The target was the putative Se/S carrier protein-like domain-containing protein from Eubacteriales.

Target sequence: MSYMEEYGLIAFSSRQHAIHFSDILKLAGCPVQLVSTPREISLGCGLSIKFPITLTSKVMKVYERYKHPITGFYHIRRIGNRTQIMRIPC

Starting minibinder: MALSAGGRLTPEERRLRRRLVRLFARDEAAFFRVLEIFRHLPPSSRRYRFLDRVFDAYDAYERREYRARRAA

A model of the two together, with the target as the first chain:
């Protein structure tokens, strides 16, 4: 049976921005994690923020309030050995 | 702030940068341990500026490795 992993990801052009926004999100109550940027998203810096997909609305509201510099929001689904990456409009 | 005005690393620093880049490529836990040290350093310190350059080099290394694999 194929297993599935699904999560949100925020990509950045600088690691300082990734670190800073991860702290903002944690203070806002979003349990996020700094992770290596998936190789399929090889643009920008190698540091990204992973968040539970169910928190997408809350994370987006924090982004909208702070307008922190990012390069994109992504929805990632990993099904077996296949990866689906969808850019989320923001 | 992360920009080093000097920009010039010593030969010893260049060797250490290469070793750290290779370490990060094979040991993700080491990468995050050094990142934790980095985020608590004063931005004006030489150690901060050095590690910032190491992380930049690692990002470039990863991009080059990814392109090489796609091109092959």
């Amino acid at each position: 049976m194929s297993y599935m992993e699904e999560y949100g990801l925020i990509a950045f052009s600088s690691r300082q921005h990734a670190i800073h926004f991860s702290d903002i999100l944690k203070l806002a109550g979003c349990p996020v994690q700094l992770v290596s940027t998936p190789r399929e998203i090889s643009l920008g810096c190698g540091l990204s923020i992973k968040f539970p997909i169910t928190l997408t609305s809350k994370v987006m509201k924090v982004y909208e309030r702070y307008k922190h510099p990012i390069t994109g929001f992504y929805h990632i689904r990993r099904i077996g050995n296949r990866t689906q990456i969808m850019r989320i409009p923001c | 702030m992360a920009l080093s005005a000097g920009g010039r690393l010593t030969p010893e620093e260049r060797r250490l940068r290469r070793r750290l880049v290779r370490l990060f490529a094979r040991d993700e836990a080491a990468f995050f341990r050094v990142l934790e040290i980095f985020r608590h350093l004063p931005p004006s310190s030489r150690r901060y500026r050095f590690l910032d350059r190491v992380f930049d080099a690692y990002d470039a290394y990863e991009r080059r490795e990814y392109r090489a694999r796609r091109a092959a």

All structures and effects on binding described here were computed predictions, not measurements.

## Mutant 1: positions 31 and 39

Phe31→Gly/Arg39→Pro rendered the starting binder less sticky in the prediction. In the binder's second helix, Phe31 had rested on target Leu47, while Arg39 had touched target Ile19 and paired with Asp23. The mutant could not be placed reliably. Both replacements remove contacting groups and tend to destabilize helices, so either could have been responsible.

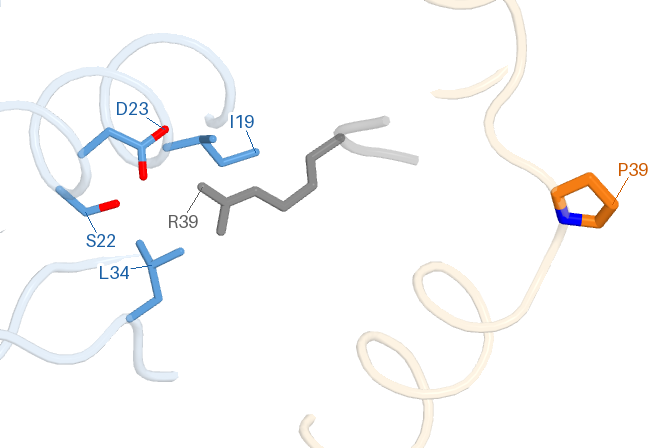
Arg39→Pro overlaid on the earlier pose, with the old side chain gray, the new one orange, and target Ile19, Ser22, Asp23 and Leu34 blue. Throughout, dashed lines are the polar contacts of just the one model drawn; only those that persist from model to model count as bonds in the text.

## Mutant 2: positions 2 and 59

The starting binder was changed by Ala2→Asp/Asp59→Ile, and a large predicted impairment followed. Ala2, in a loop, had no steady partner, but Asp59 in the third helix had formed a salt bridge with target Arg15 and a hydrogen bond to the Gly46 backbone. An isoleucine side chain can make neither, perhaps explaining why no dependable binding position emerged.

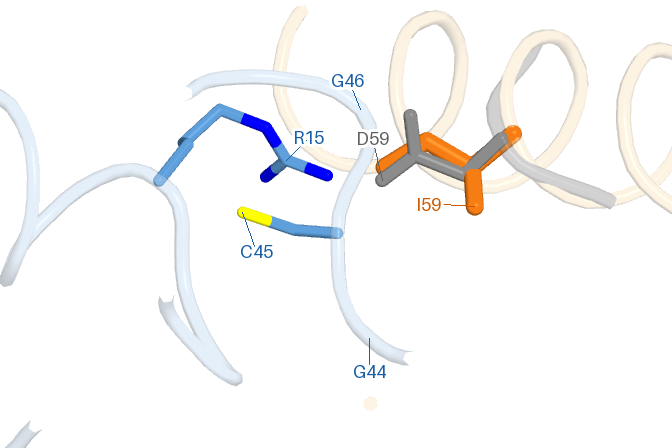
Asp59→Ile overlaid on the earlier pose, near target Arg15 and Gly46.

## Mutant 3: positions 35 and 66

With Leu35→Val/Tyr66→Gln, the target was expected to be held more weakly. Binder Leu35, in the second helix, had leaned on target Leu47, and Tyr66, in the third, on target Arg39. Both replacements only grazed those partners, suggesting that valine lacked the reach and glutamine the broad ring surface.

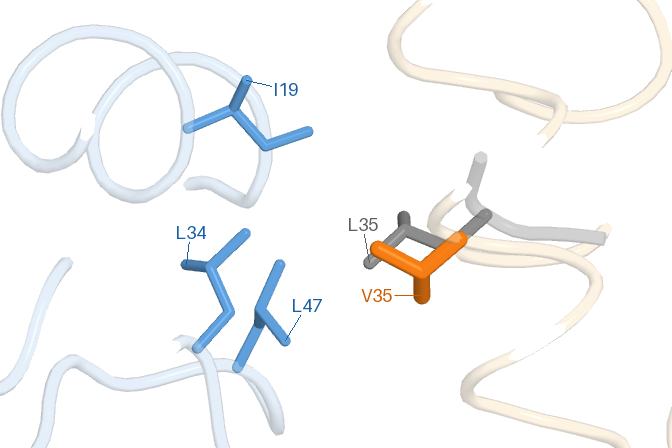
Leu35→Val beside target Ile19, Leu34 and Leu47.

## Mutant 4: positions 52 and 63

Asp52→Trp/Arg63→Thr left the modelled binder far less sticky. In its third helix, Asp52 had paired with target Arg15 and hydrogen-bonded to Gln16, whereas Arg63 had only brushed target Gly44. The new complex was uncertain, but putting a bulky, neutral ring where an acid had met arginine seemed the likelier problem.

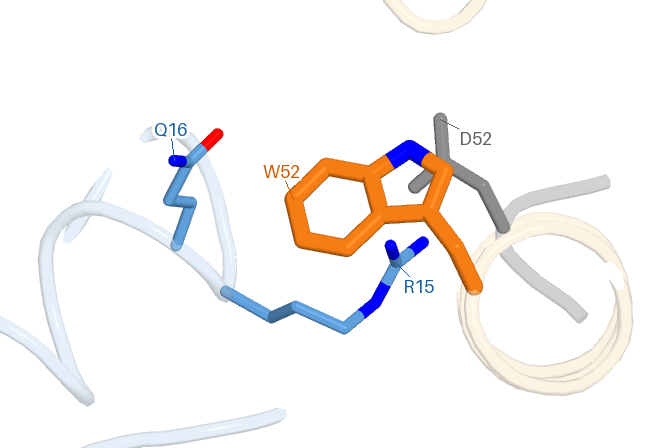
Asp52→Trp beside target Arg15 and Gln16.

## Mutant 5: positions 32 and 69

The starting binder next received Phe32→Tyr/Arg69→Glu, and predicted binding was greatly enhanced. Late in the third helix, Arg69 had placed a positive charge near target Arg39, and glutamate turned that likely repulsion into a salt bridge.

In the second helix, Phe32 had nestled against target Leu34, Val35 and Leu47. Tyrosine, with its extra hydroxyl, kept the Val35 contact and hydrogen-bonded to the Ser36 backbone. Binder Phe31, Tyr48 and Tyr66 also settled against target Ser36, Gln16 and Glu40, respectively. Either mutation could have helped, and both were carried forward as the current lead.

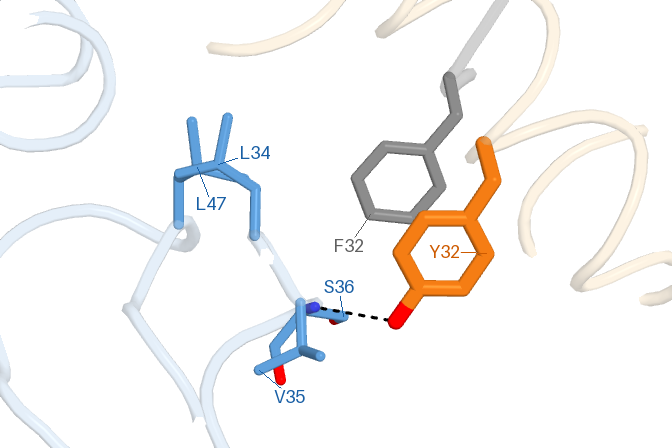
Phe32→Tyr among target Leu34, Val35, Ser36 and Leu47.

## Mutant 6: positions 38 and 59

Adopting Phe38→His/Asp59→Gly was predicted to loosen the hold on the target greatly. Phe38, in the binder's second helix, had covered target Ile19, a greasy partner less suited to polar histidine. Glycine removed the acid that had engaged target Arg15 and Gly46, and may have softened the third helix. No trustworthy placement was found to check either idea.

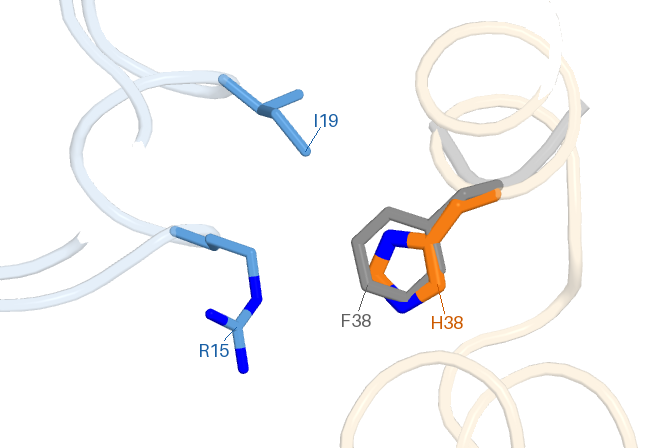
Phe38→His overlaid on the earlier pose, near target Arg15 and Ile19.

## Mutant 7: positions 17 and 66

Arg17→Glu/Tyr66→Arg made the binder far less sticky in the calculation. Position 17, in the first helix, had no steady target contact before or after. Binder Tyr66 had lain across target Arg39 and Glu40, and arginine kept only the Arg39 contact. Lost packing and added positive charge may have hurt, though an indirect effect from position 17 remained possible.

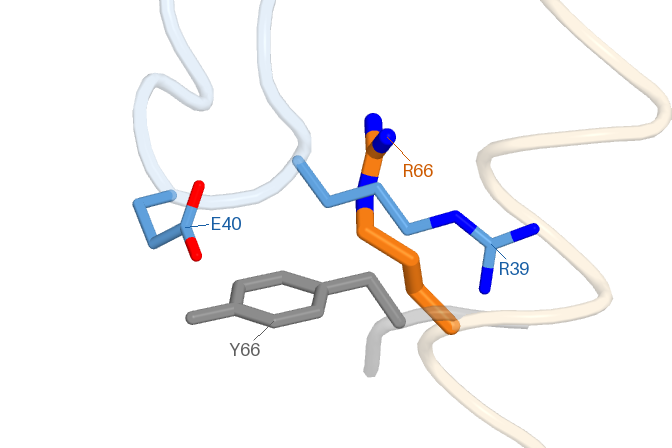
Tyr66→Arg beside target Arg39 and Glu40.

## Mutant 8: positions 48 and 59

The current lead was changed by Tyr48→Gln/Asp59→Asn, and computed binding fell sharply. Binder Tyr48, in the third helix, had pressed against and hydrogen-bonded to target Gln16, while Asp59 had engaged target Arg15 and Gly46. A ring and a charge disappeared together, and the resulting complex was too uncertain to show which mattered.

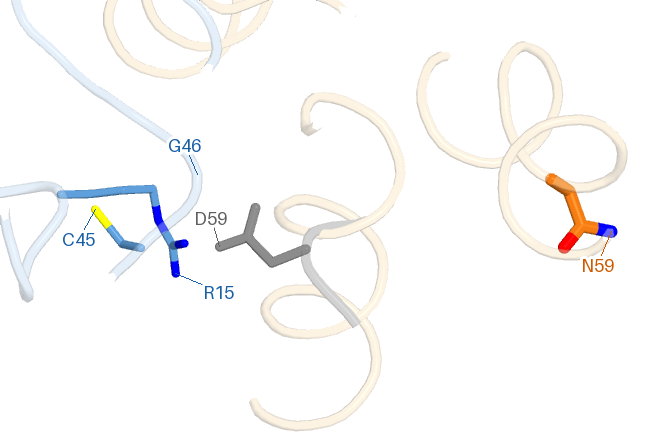
Asp59→Asn overlaid on the earlier pose, near target Arg15, Cys45 and Gly46.

## Mutant 9: positions 32 and 39

With Tyr32→His/Arg39→Lys, a weaker hold was predicted. The smaller His32 lost the hydrogen bond to target Ser36 and only skimmed the neighboring strand. Binder Lys39 still touched target Ile19 and stayed near the like-charged Lys26, but lost the salt bridge to Asp23. Keeping the charge had not preserved the pairing, and renewed contact between binder Phe31 and target Leu47 apparently did not compensate.

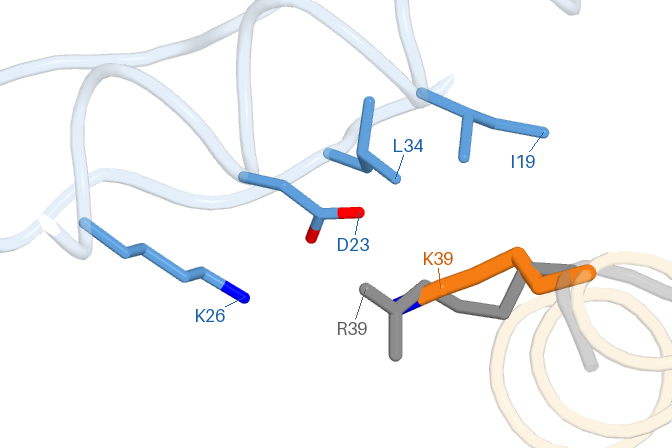
Arg39→Lys near target Ile19, Asp23, Lys26 and Leu34.

## Mutant 10: positions 32 and 48

Tyr32→Phe/Tyr48→Phe rendered the modelled binder far less sticky. Both rings survived but shed their hydroxyls, and the mutant had no reliable position on the target. The tyrosines had hydrogen-bonded to the target's Ser36 backbone and Gln16, respectively, so losing polar anchors was a plausible cause.

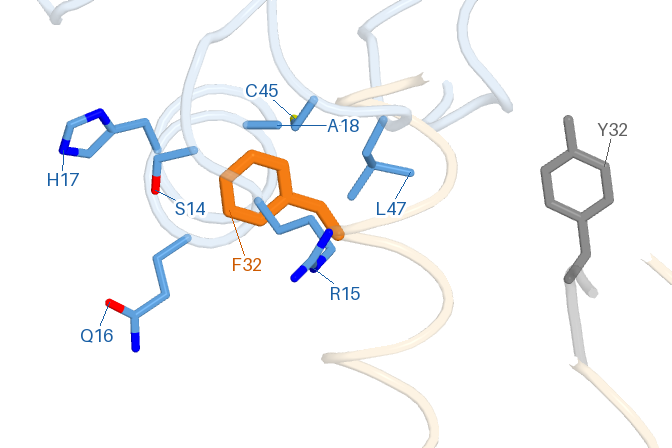
Tyr32→Phe overlaid on the earlier pose, with target residues including Arg15, Gln16 and Leu47.

## Mutant 11: positions 32 and 66

The binder was altered by Tyr32→Phe/Tyr66→Trp, and predicted binding was greatly impaired. Phe32 returned to target Leu34, Val35 and Leu47 without the Ser36 backbone bond, and Trp66 touched target Arg39 but no longer Glu40. Binder Phe31 shifted from target Ser36 to Leu47, while binder Glu28 and Asp52 regained hydrogen bonds to Ser36 and Gln16. These restored contacts apparently could not replace what the tyrosines had offered.

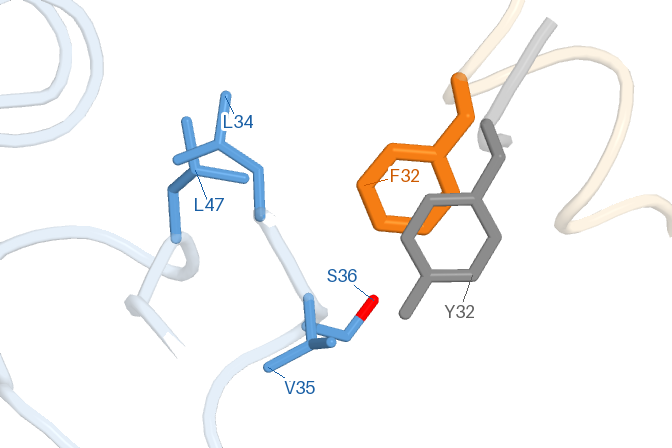
Tyr32→Phe among target Leu34, Val35, Ser36 and Leu47.

## Mutant 12: positions 65 and 69

Had Glu65→Val/Glu69→Ser been adopted, the predicted grip would have weakened. Binder position 65, in the third helix, hardly reached target Arg39 with either side chain. Glu69 had formed a salt bridge with that arginine, whereas the short, neutral serine found no steady partner, making this the likelier source of the loss.

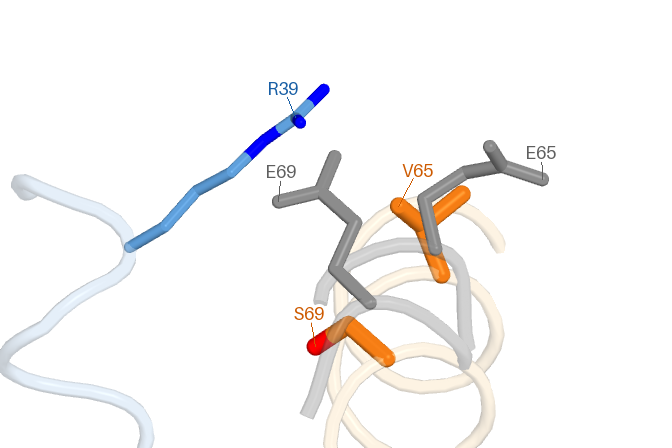
Glu65→Val/Glu69→Ser near target Arg39.

## Mutant 13: positions 31 and 62

Phe31→Ile/Glu62→Arg was predicted to make the binder far less sticky. Ile31 kept little of the ring's contact with target Ser36. In the third helix, Glu62 had paired with target Arg39. Its replacement hydrogen-bonded to the target's Thr37 backbone but lay against Arg39, so an attraction probably became a repulsion.

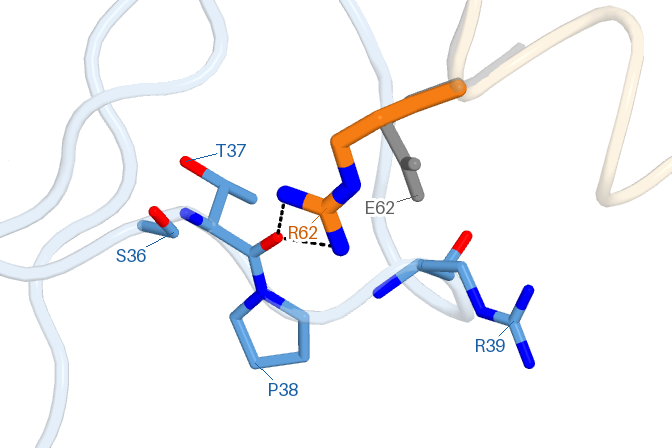
Glu62→Arg beside target Ser36, Thr37, Pro38 and Arg39.

## Mutant 14: positions 32 and 62

The current lead received Tyr32→Thr/Glu62→Trp, and a large drop in computed binding followed. Threonine was probably too short to reproduce tyrosine's contacts with target Val35 and Ser36, and tryptophan had no charge to offer target Arg39. With no convincing bound arrangement, the new contacts remained unknown.

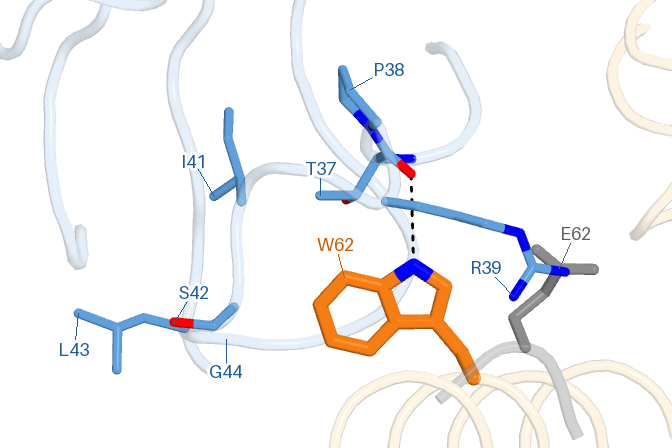
Glu62→Trp with target residues including Thr37, Arg39 and Ser42.

## Mutant 15: positions 62 and 69

With Glu62→Lys/Glu69→Arg, the target was expected to be held less tightly. Both binder glutamates had formed salt bridges with target Arg39. Lys62 instead hydrogen-bonded to target Ser36, and Arg69 put positive charge back beside Arg39, supporting the idea that this part of the target preferred acids.

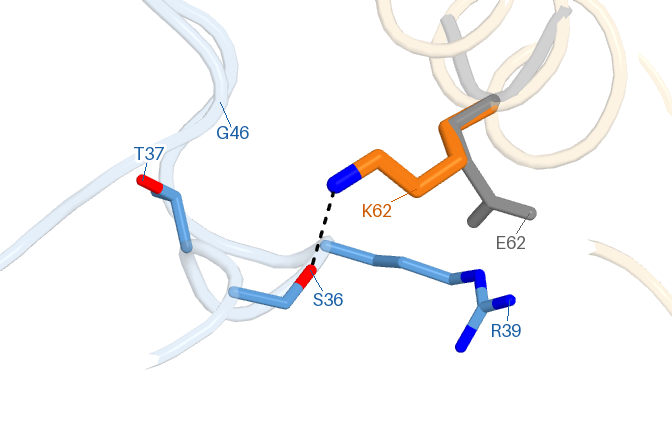
Glu62→Lys near target Ser36, Thr37, Arg39 and Gly46.

## Mutant 16: positions 35 and 63

Leu35→Phe/Arg63→Gly left the binder far less sticky in the prediction. Leu35 had fitted against target Leu47, while Arg63 had lightly touched target Ser42 and Gly44. Phenylalanine may have crowded the site, or glycine may have weakened the third helix, but the mutant's placement was too doubtful to tell.

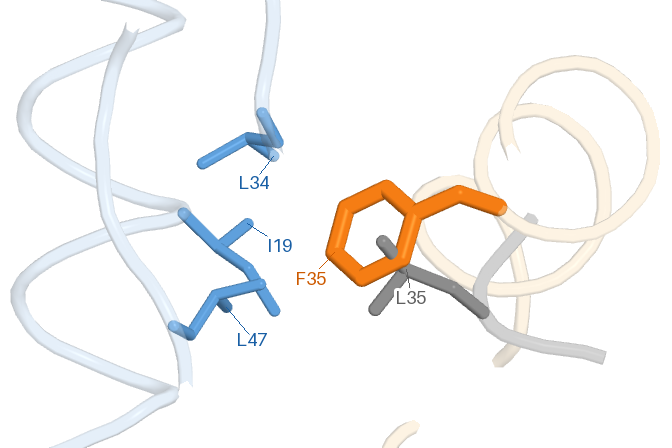
Leu35→Phe beside target Ile19, Leu34 and Leu47.

## Mutant 17: positions 40 and 59

The binder was changed by His40→Arg/Asp59→Asn, and predicted binding improved. Position 40, in the second helix, made no steady target contact either way. Asn59 gave up aspartate's links to target Arg15 and Gly46 for a hydrogen bond to the Gly44 backbone. Binder Arg63 also bonded to the target's Ser42 backbone, and binder Pro43 met target Gln16.

Unlike aspartate, asparagine can donate a side-chain hydrogen bond, which may have suited this target loop. Still, it had accompanied a large loss alongside Tyr48→Gln, so it could not take sole credit. Both mutations joined the current lead.

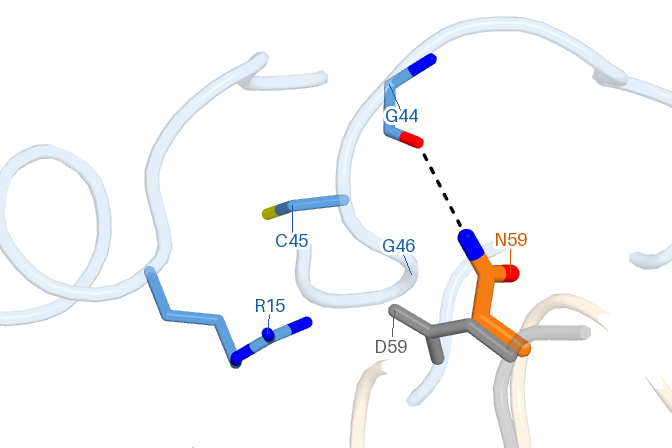
Asp59→Asn beside target Arg15, Gly44, Cys45 and Gly46.

## Mutant 18: positions 48 and 62

Adopting Tyr48→Phe/Glu62→Gln was expected to weaken the hold. Binder Phe48 rested on target Gln16 as tyrosine had. Neutral Gln62, however, lost the salt bridge to target Arg39 and merely brushed Ser36, pointing to the missing charge as the likelier cause.

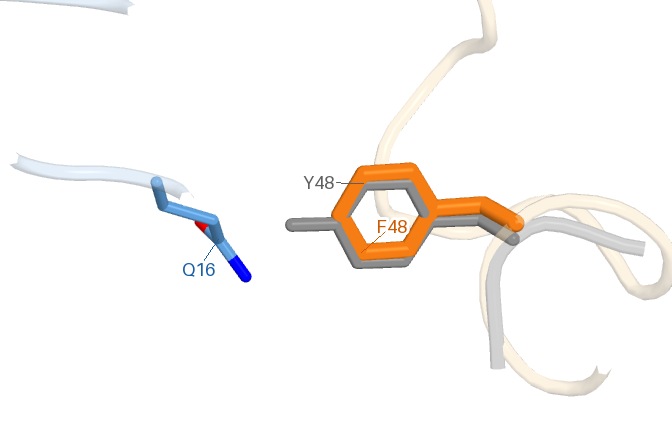
Tyr48→Phe beside target Gln16.

## Mutant 19: positions 59 and 62

Asn59→Asp/Glu62→Leu rendered the modelled binder far less sticky. Asp59 recovered its links to target Arg15 and Gly46 in place of Gly44, while binder Arg63 lost its bond to target Ser42. Leu62 could not pair with target Arg39 and scarcely reached Ser36. Both the lost pairing and the rearranged loop contacts may have contributed.

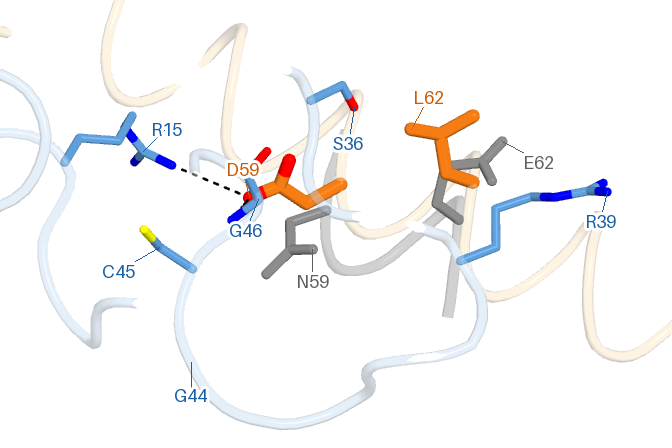
Asn59→Asp/Glu62→Leu with target Arg15, Ser36, Arg39 and Gly44 through Gly46.

## What the predictions favored

The best design overall was mutant 17, which carried Phe32→Tyr/His40→Arg/Asp59→Asn/Arg69→Glu. It had a confidently modelled interface and was predicted to bind far better than the start.

Final sequence: MALSAGGRLTPEERRLRRRLVRLFARDEAAFYRVLEIFRRLPPSSRRYRFLDRVFDAYNAYERREYRAERAA

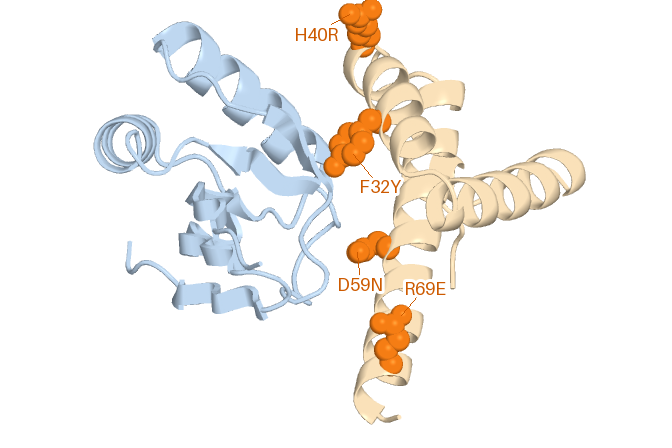
The final complex, with the target pale blue, the binder pale orange and side chains that differ from the start as orange spheres.

Along the binder's second helix, the predictions favored well-fitted packing with polar anchors: Phe31 against target Ser36, Tyr32 on Val35 and bonded to the Ser36 backbone, Leu35 on Leu47, and Phe38 on Arg15 and Ile19. Binder Arg39 reached target Asp23 where lysine did not.

Along the third helix, they favored acids facing the target's arginines, with Asp52 and Asp56 at Arg15, and Glu62 and Glu69 at Arg39. Binder rings added packing: Tyr48 on target Gln16, Phe55 on Arg15, and Tyr66 across Arg39 and Glu40. Binder Asn59 and Arg63 supplied hydrogen bonds to the target's loop backbone around Ser42 and Gly44.

Because mutations came in pairs, and binder Phe55 and Asp56 were never varied, individual preferences remained inferences. The changes to avoid, according to the predictions, were removing acids or adding positive charge near target Arg39, replacing binder Tyr32 or Tyr66, resizing Leu35, and putting glycine or proline into the contacting helices.